# Tuning a minibinder against endoribonuclease L-PSP

The target is endoribonuclease L-PSP from Rhodobacterales.

Target sequence: MPEFHFIDAAPTPVGPFCHATETDGWVFLTGQMPTDPGDADAPLPEGIEAQARRVMDNLVLVLEGAELGLGDVVQCRCYLTEFERDFDAFNQVYMSYFPEGARPARTTIGVTALAVGALVEVDMVARRP

Starting binder: SQRRAFYRRQRRIGKEAGLMLREVLSRIDDLAVRAEVLRRLTAARRRAREAGLSSEEIARAALRFLDEVREALR

Modelled complex:
Amino acid sequence: MPEFHFIDAAPTPVGPFCHATETDGWVFLTGQMPTDPGDADAPLPEGIEAQARRVMDNLVLVLEGAELGLGDVVQCRCYLTEFERDFDAFNQVYMSYFPEGARPARTTIGVTALAVGALVEVDMVARRP
Amino acid sequence: SQRRAFYRRQRRIGKEAGLMLREVLSRIDDLAVRAEVLRRLTAARRRAREAGLSSEEIARAALRFLDEVREALR
Repeated sequence: MPEFHFIDAAPTPVGPFCHATETDGWVFLTGQMPTDPGDADAPLPEGIEAQARRVMDNLVLVLEGAELGLGDVVQCRCYLTEFERDFDAFNQVYMSYFPEGARPARTTIGVTALAVGALVEVDMVARRP
Repeated sequence: SQRRAFYRRQRRIGKEAGLMLREVLSRIDDLAVRAEVLRRLTAARRRAREAGLSSEEIARAALRFLDEVREALR
């Protein structure tokens, strides 16, 4: 039976979903927006670098609340609304979260729009050791 | 105070670690320093796991590391 994780430290979900679902040691993290984990009404940070940092931090908060770490992540999916403009800057922030040689599988694509006017969203799959 | 029938509740230790990590990250603007904290957190968890510690002991090691970082930021 799947388990549904709600993580107090992570941002309040912006829709009718949990922070992650878990089944048989596989943990599927809900995509995170660059929302403020302590203030649902705060405006988004300006620019792709600040937004990417917030998104990755929000995912790290979900992982830590579920007693997991970035080292348990096996897949990331990344969504950008301004792909050509923002890809390189997004990558620089993203790479700071994963050491070379230990980066999970990844897909990165351009999309028309994201919730709350975000420039970036990321989701993850983790494996509980 | 009602029990959530269909949702996994966080263990207290995991909840504390998540909130402490949020506080620590909110106080650090430098991307390289943030990356270092996260790398050391991962290493602390790995060392505890390799030492054969229980899941609860591994979570405490992570929390202890974060508390040390928080103290250093004061």

Every structure and binding outcome here is a prediction, computed by a model rather than measured.

## Helix 2 and the N-terminal loop

Step 1. What would you expect from the mutation L38Q in the binder's helix 2, compared with the parent, meaning the best design so far?

Result: Expect much weaker binding. In the parent, L38 rests against target L70 and Y97. With glutamine there, the model cannot place the binder with any confidence, so there are no new contacts to read. The likely problem is the cost of burying a polar amide against a hydrophobic patch. L38 stays.

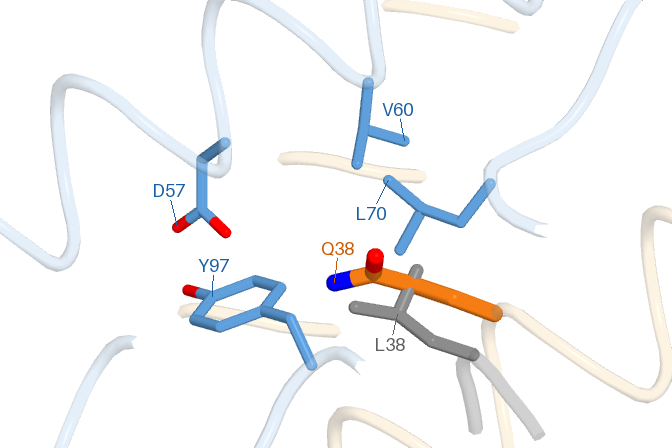
L38Q beside target D57, V60, L70 and Y97, with the old side chain in gray, the new one in orange and target residues in blue. Only one of the repeated predictions is pictured each time, with dashes for its possible hydrogen bonds; only those that persist from model to model count as bonds in the text.

Step 2. Is the design a worse binder than its parent after R11K, in its N-terminal loop?

Result: No, it is predicted to bind about the same. R11 forms a salt bridge with target E67, while lysine finds no lasting partner. Elsewhere, binder F6 gains a backbone hydrogen bond with target F4, and binder L21 loses touch with target V60. Either these changes cancel or the salt bridge is worth little. The parent is kept.

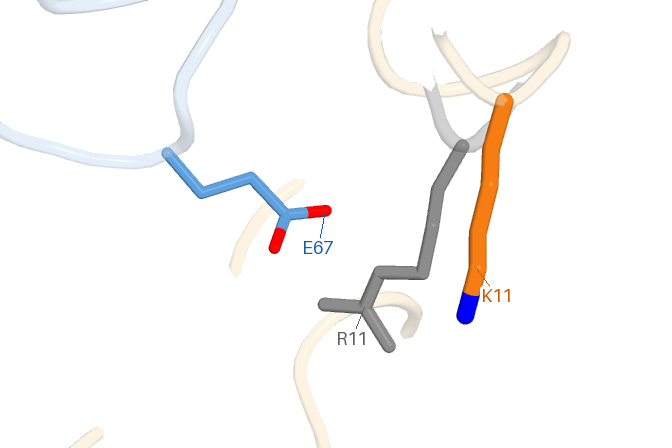
R11K, shown with target E67.

Step 3. True or false: with Q10W, in the same loop, the binder no longer holds the target as well as the parent does.

Result: True, predicted binding is far weaker. Q10 lies against target I7 and hydrogen bonds to the backbone of target D8 and G65. Tryptophan makes no stable contact, and binder R22 and R45 each lose an interaction too. Its large ring apparently cannot stand in for a slim amide that bonds to backbone. Q10 stays.

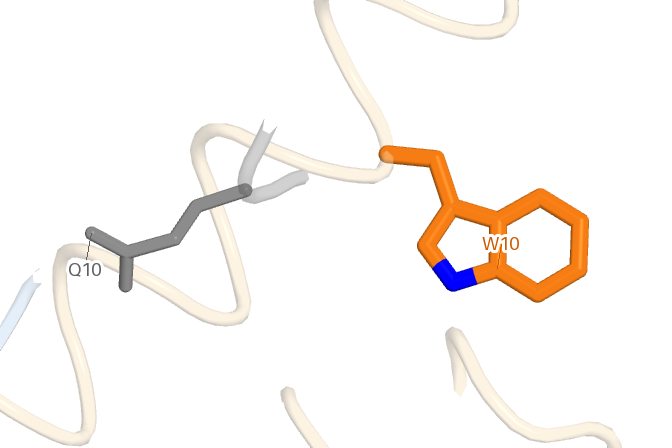
Q10W, with the old binder laid onto the new pose and no target residue near enough to draw.

Step 4. True or false: relative to the parent, R34K in helix 2 would favor binding.

Result: True, and the predicted gain is large. R34 forms a salt bridge with target D57 but also presses against target R53, another positive charge. Lysine keeps the bridge, leaves R53, sits against target D57 and Y97, and hydrogen bonds to Y97. Trading charge repulsion for a hydrogen bond plausibly explains the gain. Farther away, binder F6 settles against target M1 and F4 and pairs with the F4 backbone, while binder L21 loses target V60. The K34 design becomes the parent.

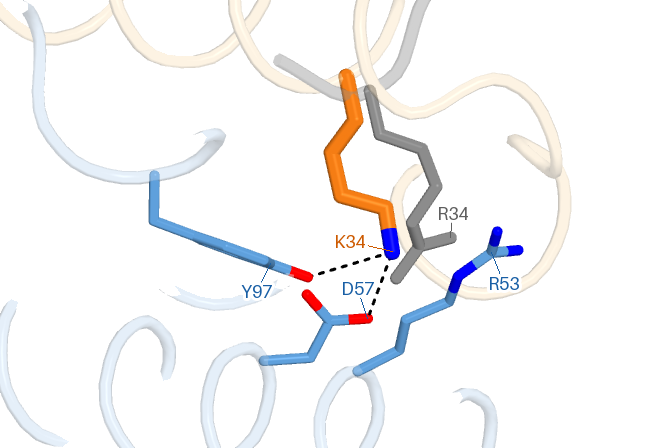
R34K among target R53, D57 and Y97.

Step 5. Does the Q10H variant bind more tightly or more loosely than this new parent?

Result: More loosely, the model says. Histidine gives up glutamine's contacts with target I7 and D8, instead touching target G65 and A66 and hydrogen bonding to the G65 backbone. Binder F6 also loses its hold on target M1 and F4. The new contacts seem to compensate only in part, and the mutation is dropped.

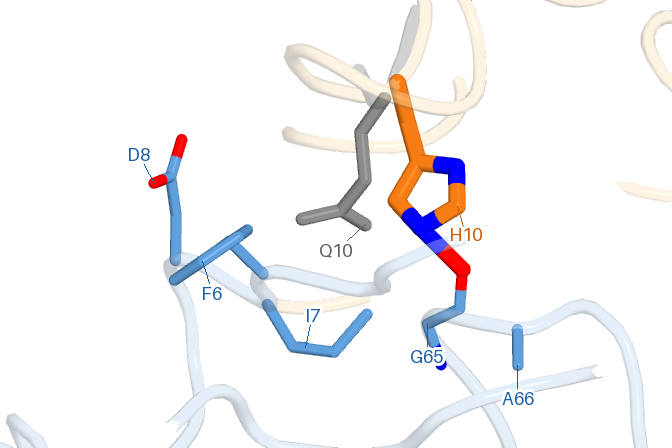
Q10H with target F6, I7, D8, G65 and A66.

Step 6. Does Q10V strengthen or weaken the complex?

Result: It greatly weakens the modelled complex. Valine is short and has no side-chain group for hydrogen bonding. The contacts with target I7 and D8 vanish without replacement, as do those of binder F6 with target M1 and F4. Taken together, the variants suggest that position 10 needs to bond to the target's backbone: histidine does so at another spot and suffers less than tryptophan or valine, which make no such bond. Q10 stays.

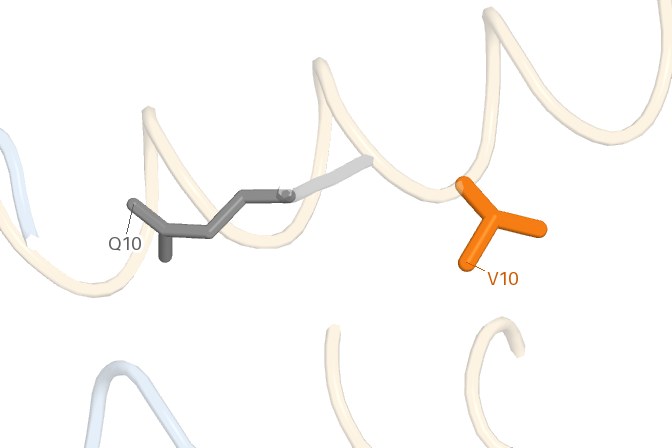
Q10V, with the old binder superimposed on the new pose and no target residue within drawing range.

## The end of helix 2 and the helical face

Step 7. What would you expect from R49E, a charge reversal late in helix 2?

Result: Expect roughly unchanged binding. In this parent, R49 only grazes target E67, D72 and P129, and glutamate just brushes E67. A negative charge near acidic residues might seem costly, but such a loosely engaged side chain can probably turn toward water. The parent keeps R49.

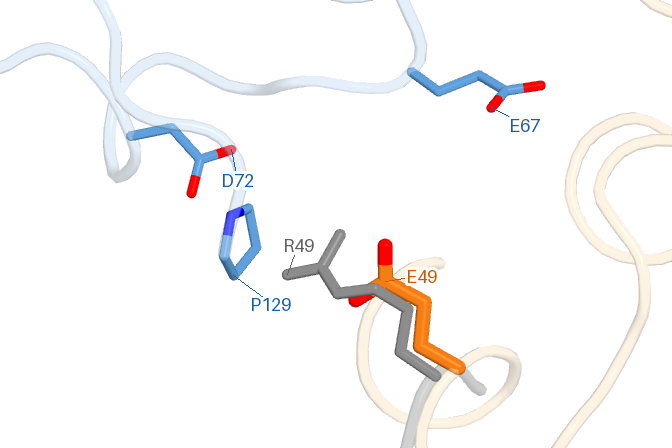
R49E near target E67, D72 and P129.

Step 8. Is the binder worse than its parent after R45A, one turn earlier in the helix?

Result: Yes, it is predicted to bind far worse. R45 forms a salt bridge with target E64 and lies along target E67 and L68. Alanine holds on to none of them, and the salt bridge between binder R8 and target E3 also goes. Unlike R49, this arginine is closely engaged, and its charge, its reach or both appear to matter. It stays.

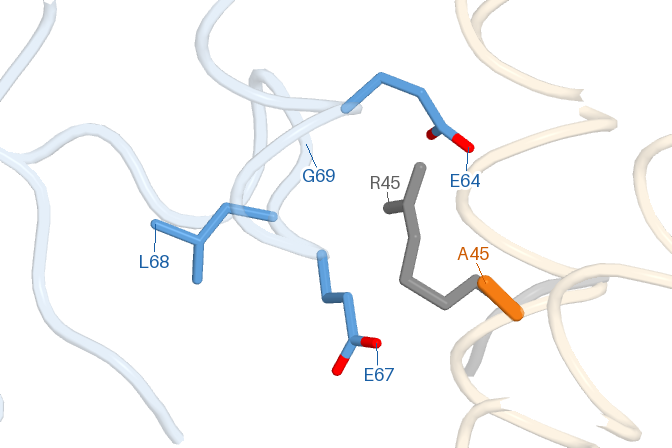
R45A with target E64, E67, L68 and G69.

Step 9. True or false: with G18Y in helix 1, the binder falls short of the parent.

Result: True, computed binding is much weaker. G18 makes only glancing contact with target A9 and L61. Tyrosine lies against target E64 and G65 and hydrogen bonds to their backbone, and binder L25 picks up target V60. However, binder F6 no longer packs against target M1 and F4, nor binder Q10 against target I7. The added bulk may shift the N-terminal loop out of place, costing more than the new contacts return. G18 stays.

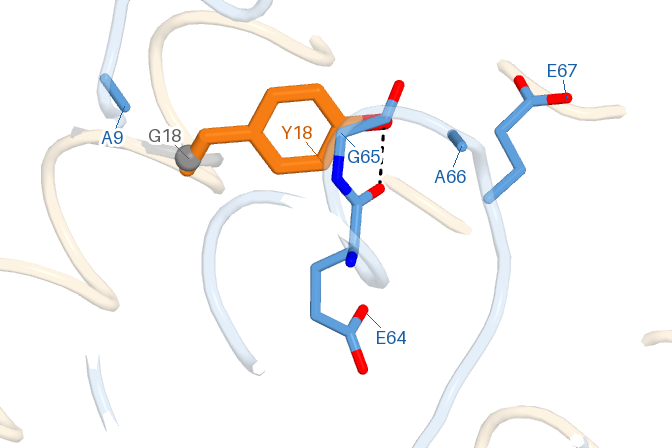
G18Y with target A9, E64, G65, A66 and E67.

Step 10. True or false: L38F would favor binding relative to the parent.

Result: False; it is predicted to disfavor binding. Here L38 contacts target V60 and Y97. Phenylalanine keeps both and adds target L70, but packing is lost between binder L31 and target V93, and between binder F6 and target F4. The patch seems to tolerate a larger hydrophobic group better than polar glutamine, while fitting leucine best. L38 is retained.

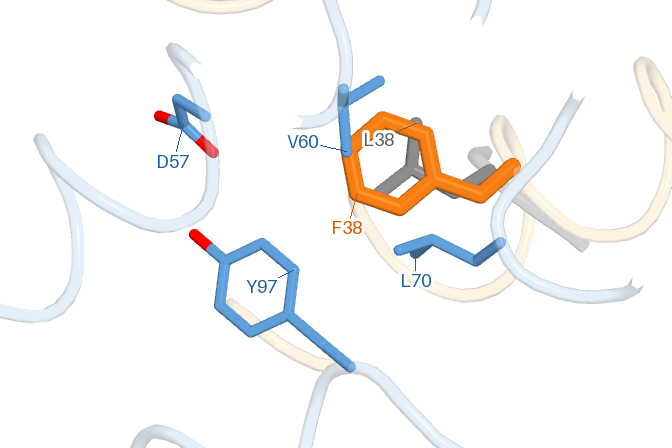
L38F against target D57, V60, L70 and Y97.

## The loops and the start of helix 2

Step 11. Does the R11P variant bind more tightly or more loosely than the parent?

Result: Neither; it binds about as well in the model. R11 has no persistent target contact in this parent, and proline has none either. Since both lysine and the rigid, uncharged proline are tolerated, this loop side chain probably contributes little. The parent is unchanged.

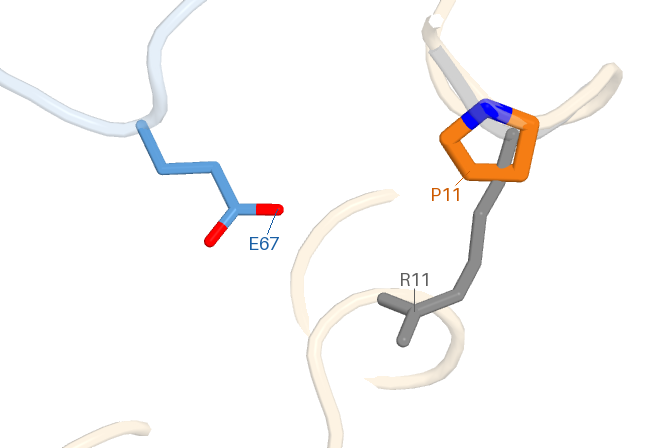
R11P, shown with target E67.

Step 12. Does L31T, near the start of helix 2, strengthen or weaken the complex?

Result: It weakens the predicted complex sharply. L31 nestles against target R53, V93 and S96, whereas threonine hardly reaches S96. Binder F6 also loses its contacts with target M1 and F4. A shorter, more polar side chain probably leaves this end of the helix poorly anchored. L31 stays.

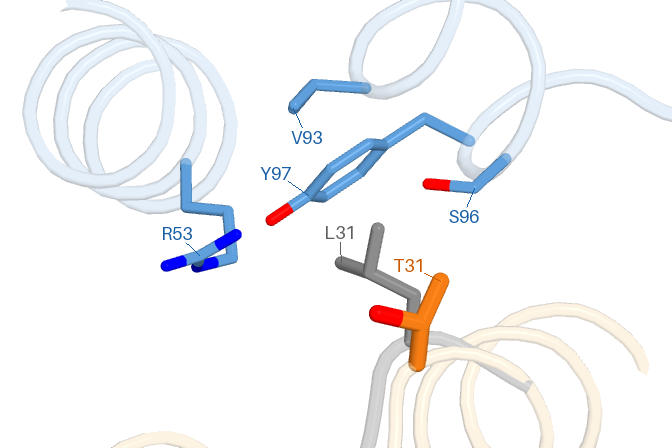
L31T with target R53, V93, S96 and Y97.

Step 13. What would you expect from D29E, in the loop between helices 1 and 2?

Result: Expect about the same binding. Both residues hydrogen bond to target R53 through their own backbone, which may be why a longer side chain makes little difference. Binder L25 gains packing with target V60, while binder F6 loses packing with target F4. The mutation is not carried forward.

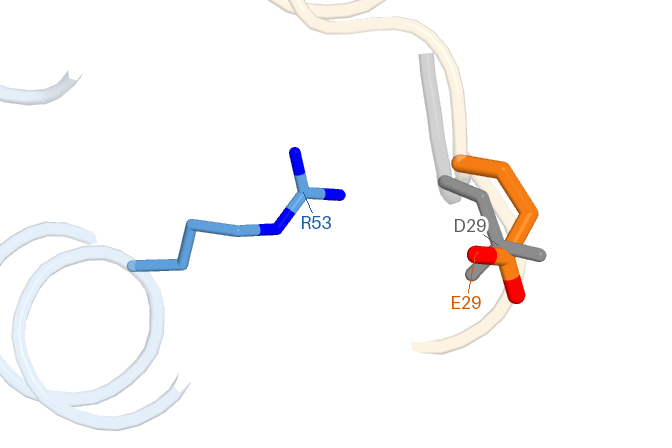
D29E next to target R53.

## Along helices 1 and 2

Step 14. Is the design a worse binder than its parent after T42D, in helix 2?

Result: No, it is predicted to bind better. T42 has no regular partner on the target. Aspartate tucks against target G69 and hydrogen bonds to the backbone of target L70 and G71. A carboxylate is a good acceptor for the exposed NH groups of a loop, and here it adds contacts with none lost elsewhere, which likely accounts for the gain. D42 joins K34 in the parent.

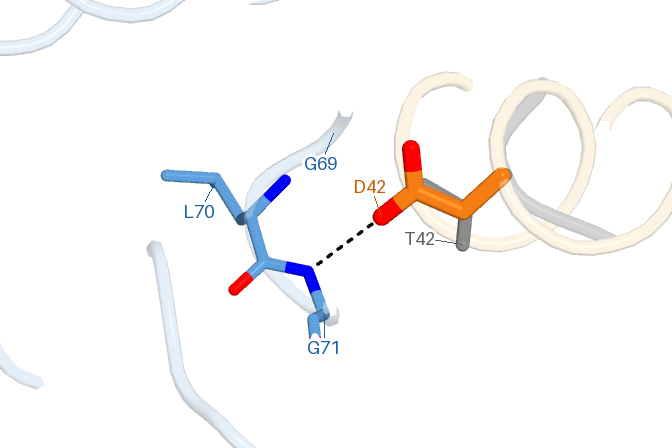
T42D beside target G69, L70 and G71.

Step 15. True or false: with I13L in helix 1, the binder no longer matches the parent.

Result: False; predicted binding is about as good. Neither isoleucine nor leucine makes sustained contact with the target, and exchanging these similar hydrophobic residues appears to leave the interface alone. I13 stays.

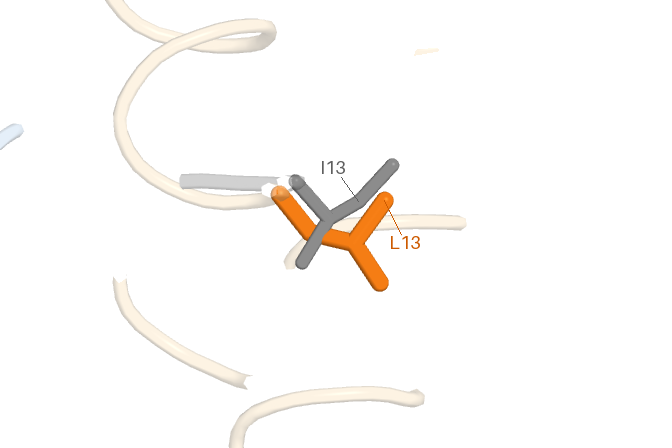
I13L, with no target residue close enough to be drawn.

Step 16. True or false: relative to the parent, A35G in helix 2 would favor binding.

Result: False; modelled binding is essentially unaffected. Alanine only skims target S96, and glycine does the same, so the methyl group seems to add little. Glycine generally makes helices less stable, but no clear penalty shows up here. The parent keeps A35.

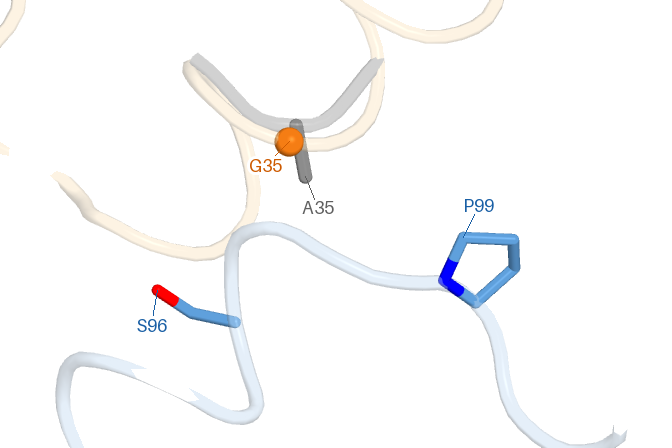
A35G near target S96 and P99.

Step 17. Does R22P, in helix 1, make the binder hold the target more tightly or more loosely?

Result: Far more loosely, by prediction. R22 hydrogen bonds to the backbone of target A9 and P37 and lies against both, as well as target L61. Proline still touches A9 and L61 but loses P37 and the hydrogen bonds. Binder F6 and R8 also stop pairing with the target F4 backbone, and R8 loses its salt bridge to target E3. New contacts from binder L21 to target V60 and binder L41 to target E64 do not make up for this. Proline may also distort the helix, an effect this step cannot separate from the loss of arginine. R22 stays.

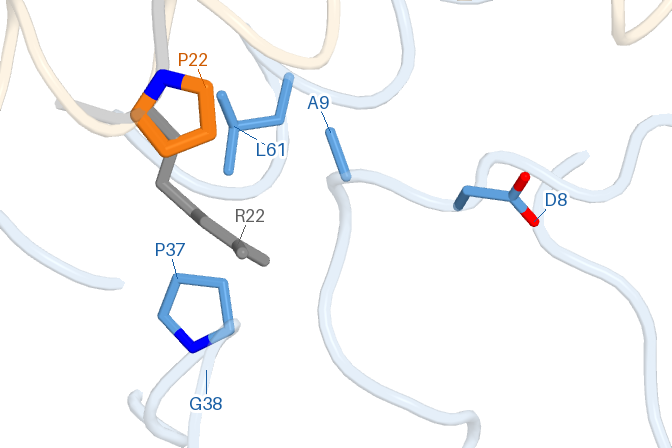
R22P with target D8, A9, P37, G38 and L61.

## The whole interface

The best design carries R34K and T42D. It is predicted to bind far better than the starting binder, and its interface is modelled with confidence.

Final binder: SQRRAFYRRQRRIGKEAGLMLREVLSRIDDLAVKAEVLRRLDAARRRAREAGLSSEEIARAALRFLDEVREALR

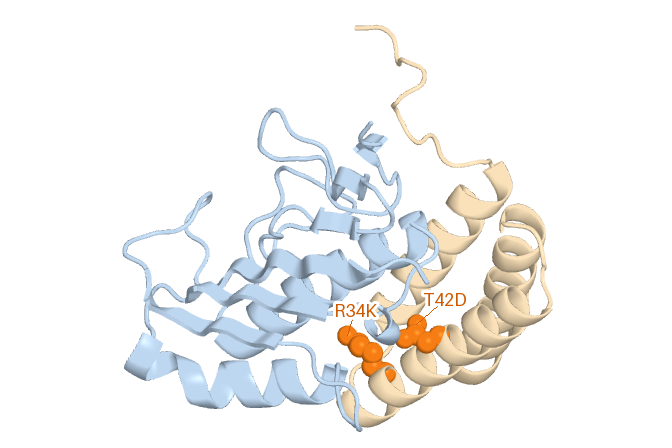
The final complex, with the target in pale blue, the binder in pale orange and the side chains changed by R34K and T42D as orange spheres.

What does this target want from a binder? Over its helices, the predictions favor leucine-sized hydrophobic side chains: binder L38 on target V60 and Y97, and binder L31 on target R53, V93 and S96. Binder L21 and L25 cover target L61, though neither is tested by mutation. At position 34, lysine is preferred to arginine, pairing with target D57 and Y97 while avoiding R53.

Around this core, the predictions favor polar side chains that reach the backbone of target loops: binder Q10 to target D8, R22 to A9 and P37, D42 to L70 and G71, and R45 to L68. Binder F6 and R8 also pair with the target strand at F4. Contacts there fade in several variants with weaker predicted binding, but they also shift in neutral ones, so their share is uncertain.

Binder positions 11, 13, 29, 35 and 49 tolerate the substitutions tried. The predictions argue against a polar or bulkier residue at 38, a short polar one at 31, a large ring at 18, proline at 22, trimming R45 to alanine, and replacing Q10 with a side chain that cannot keep its backbone bond.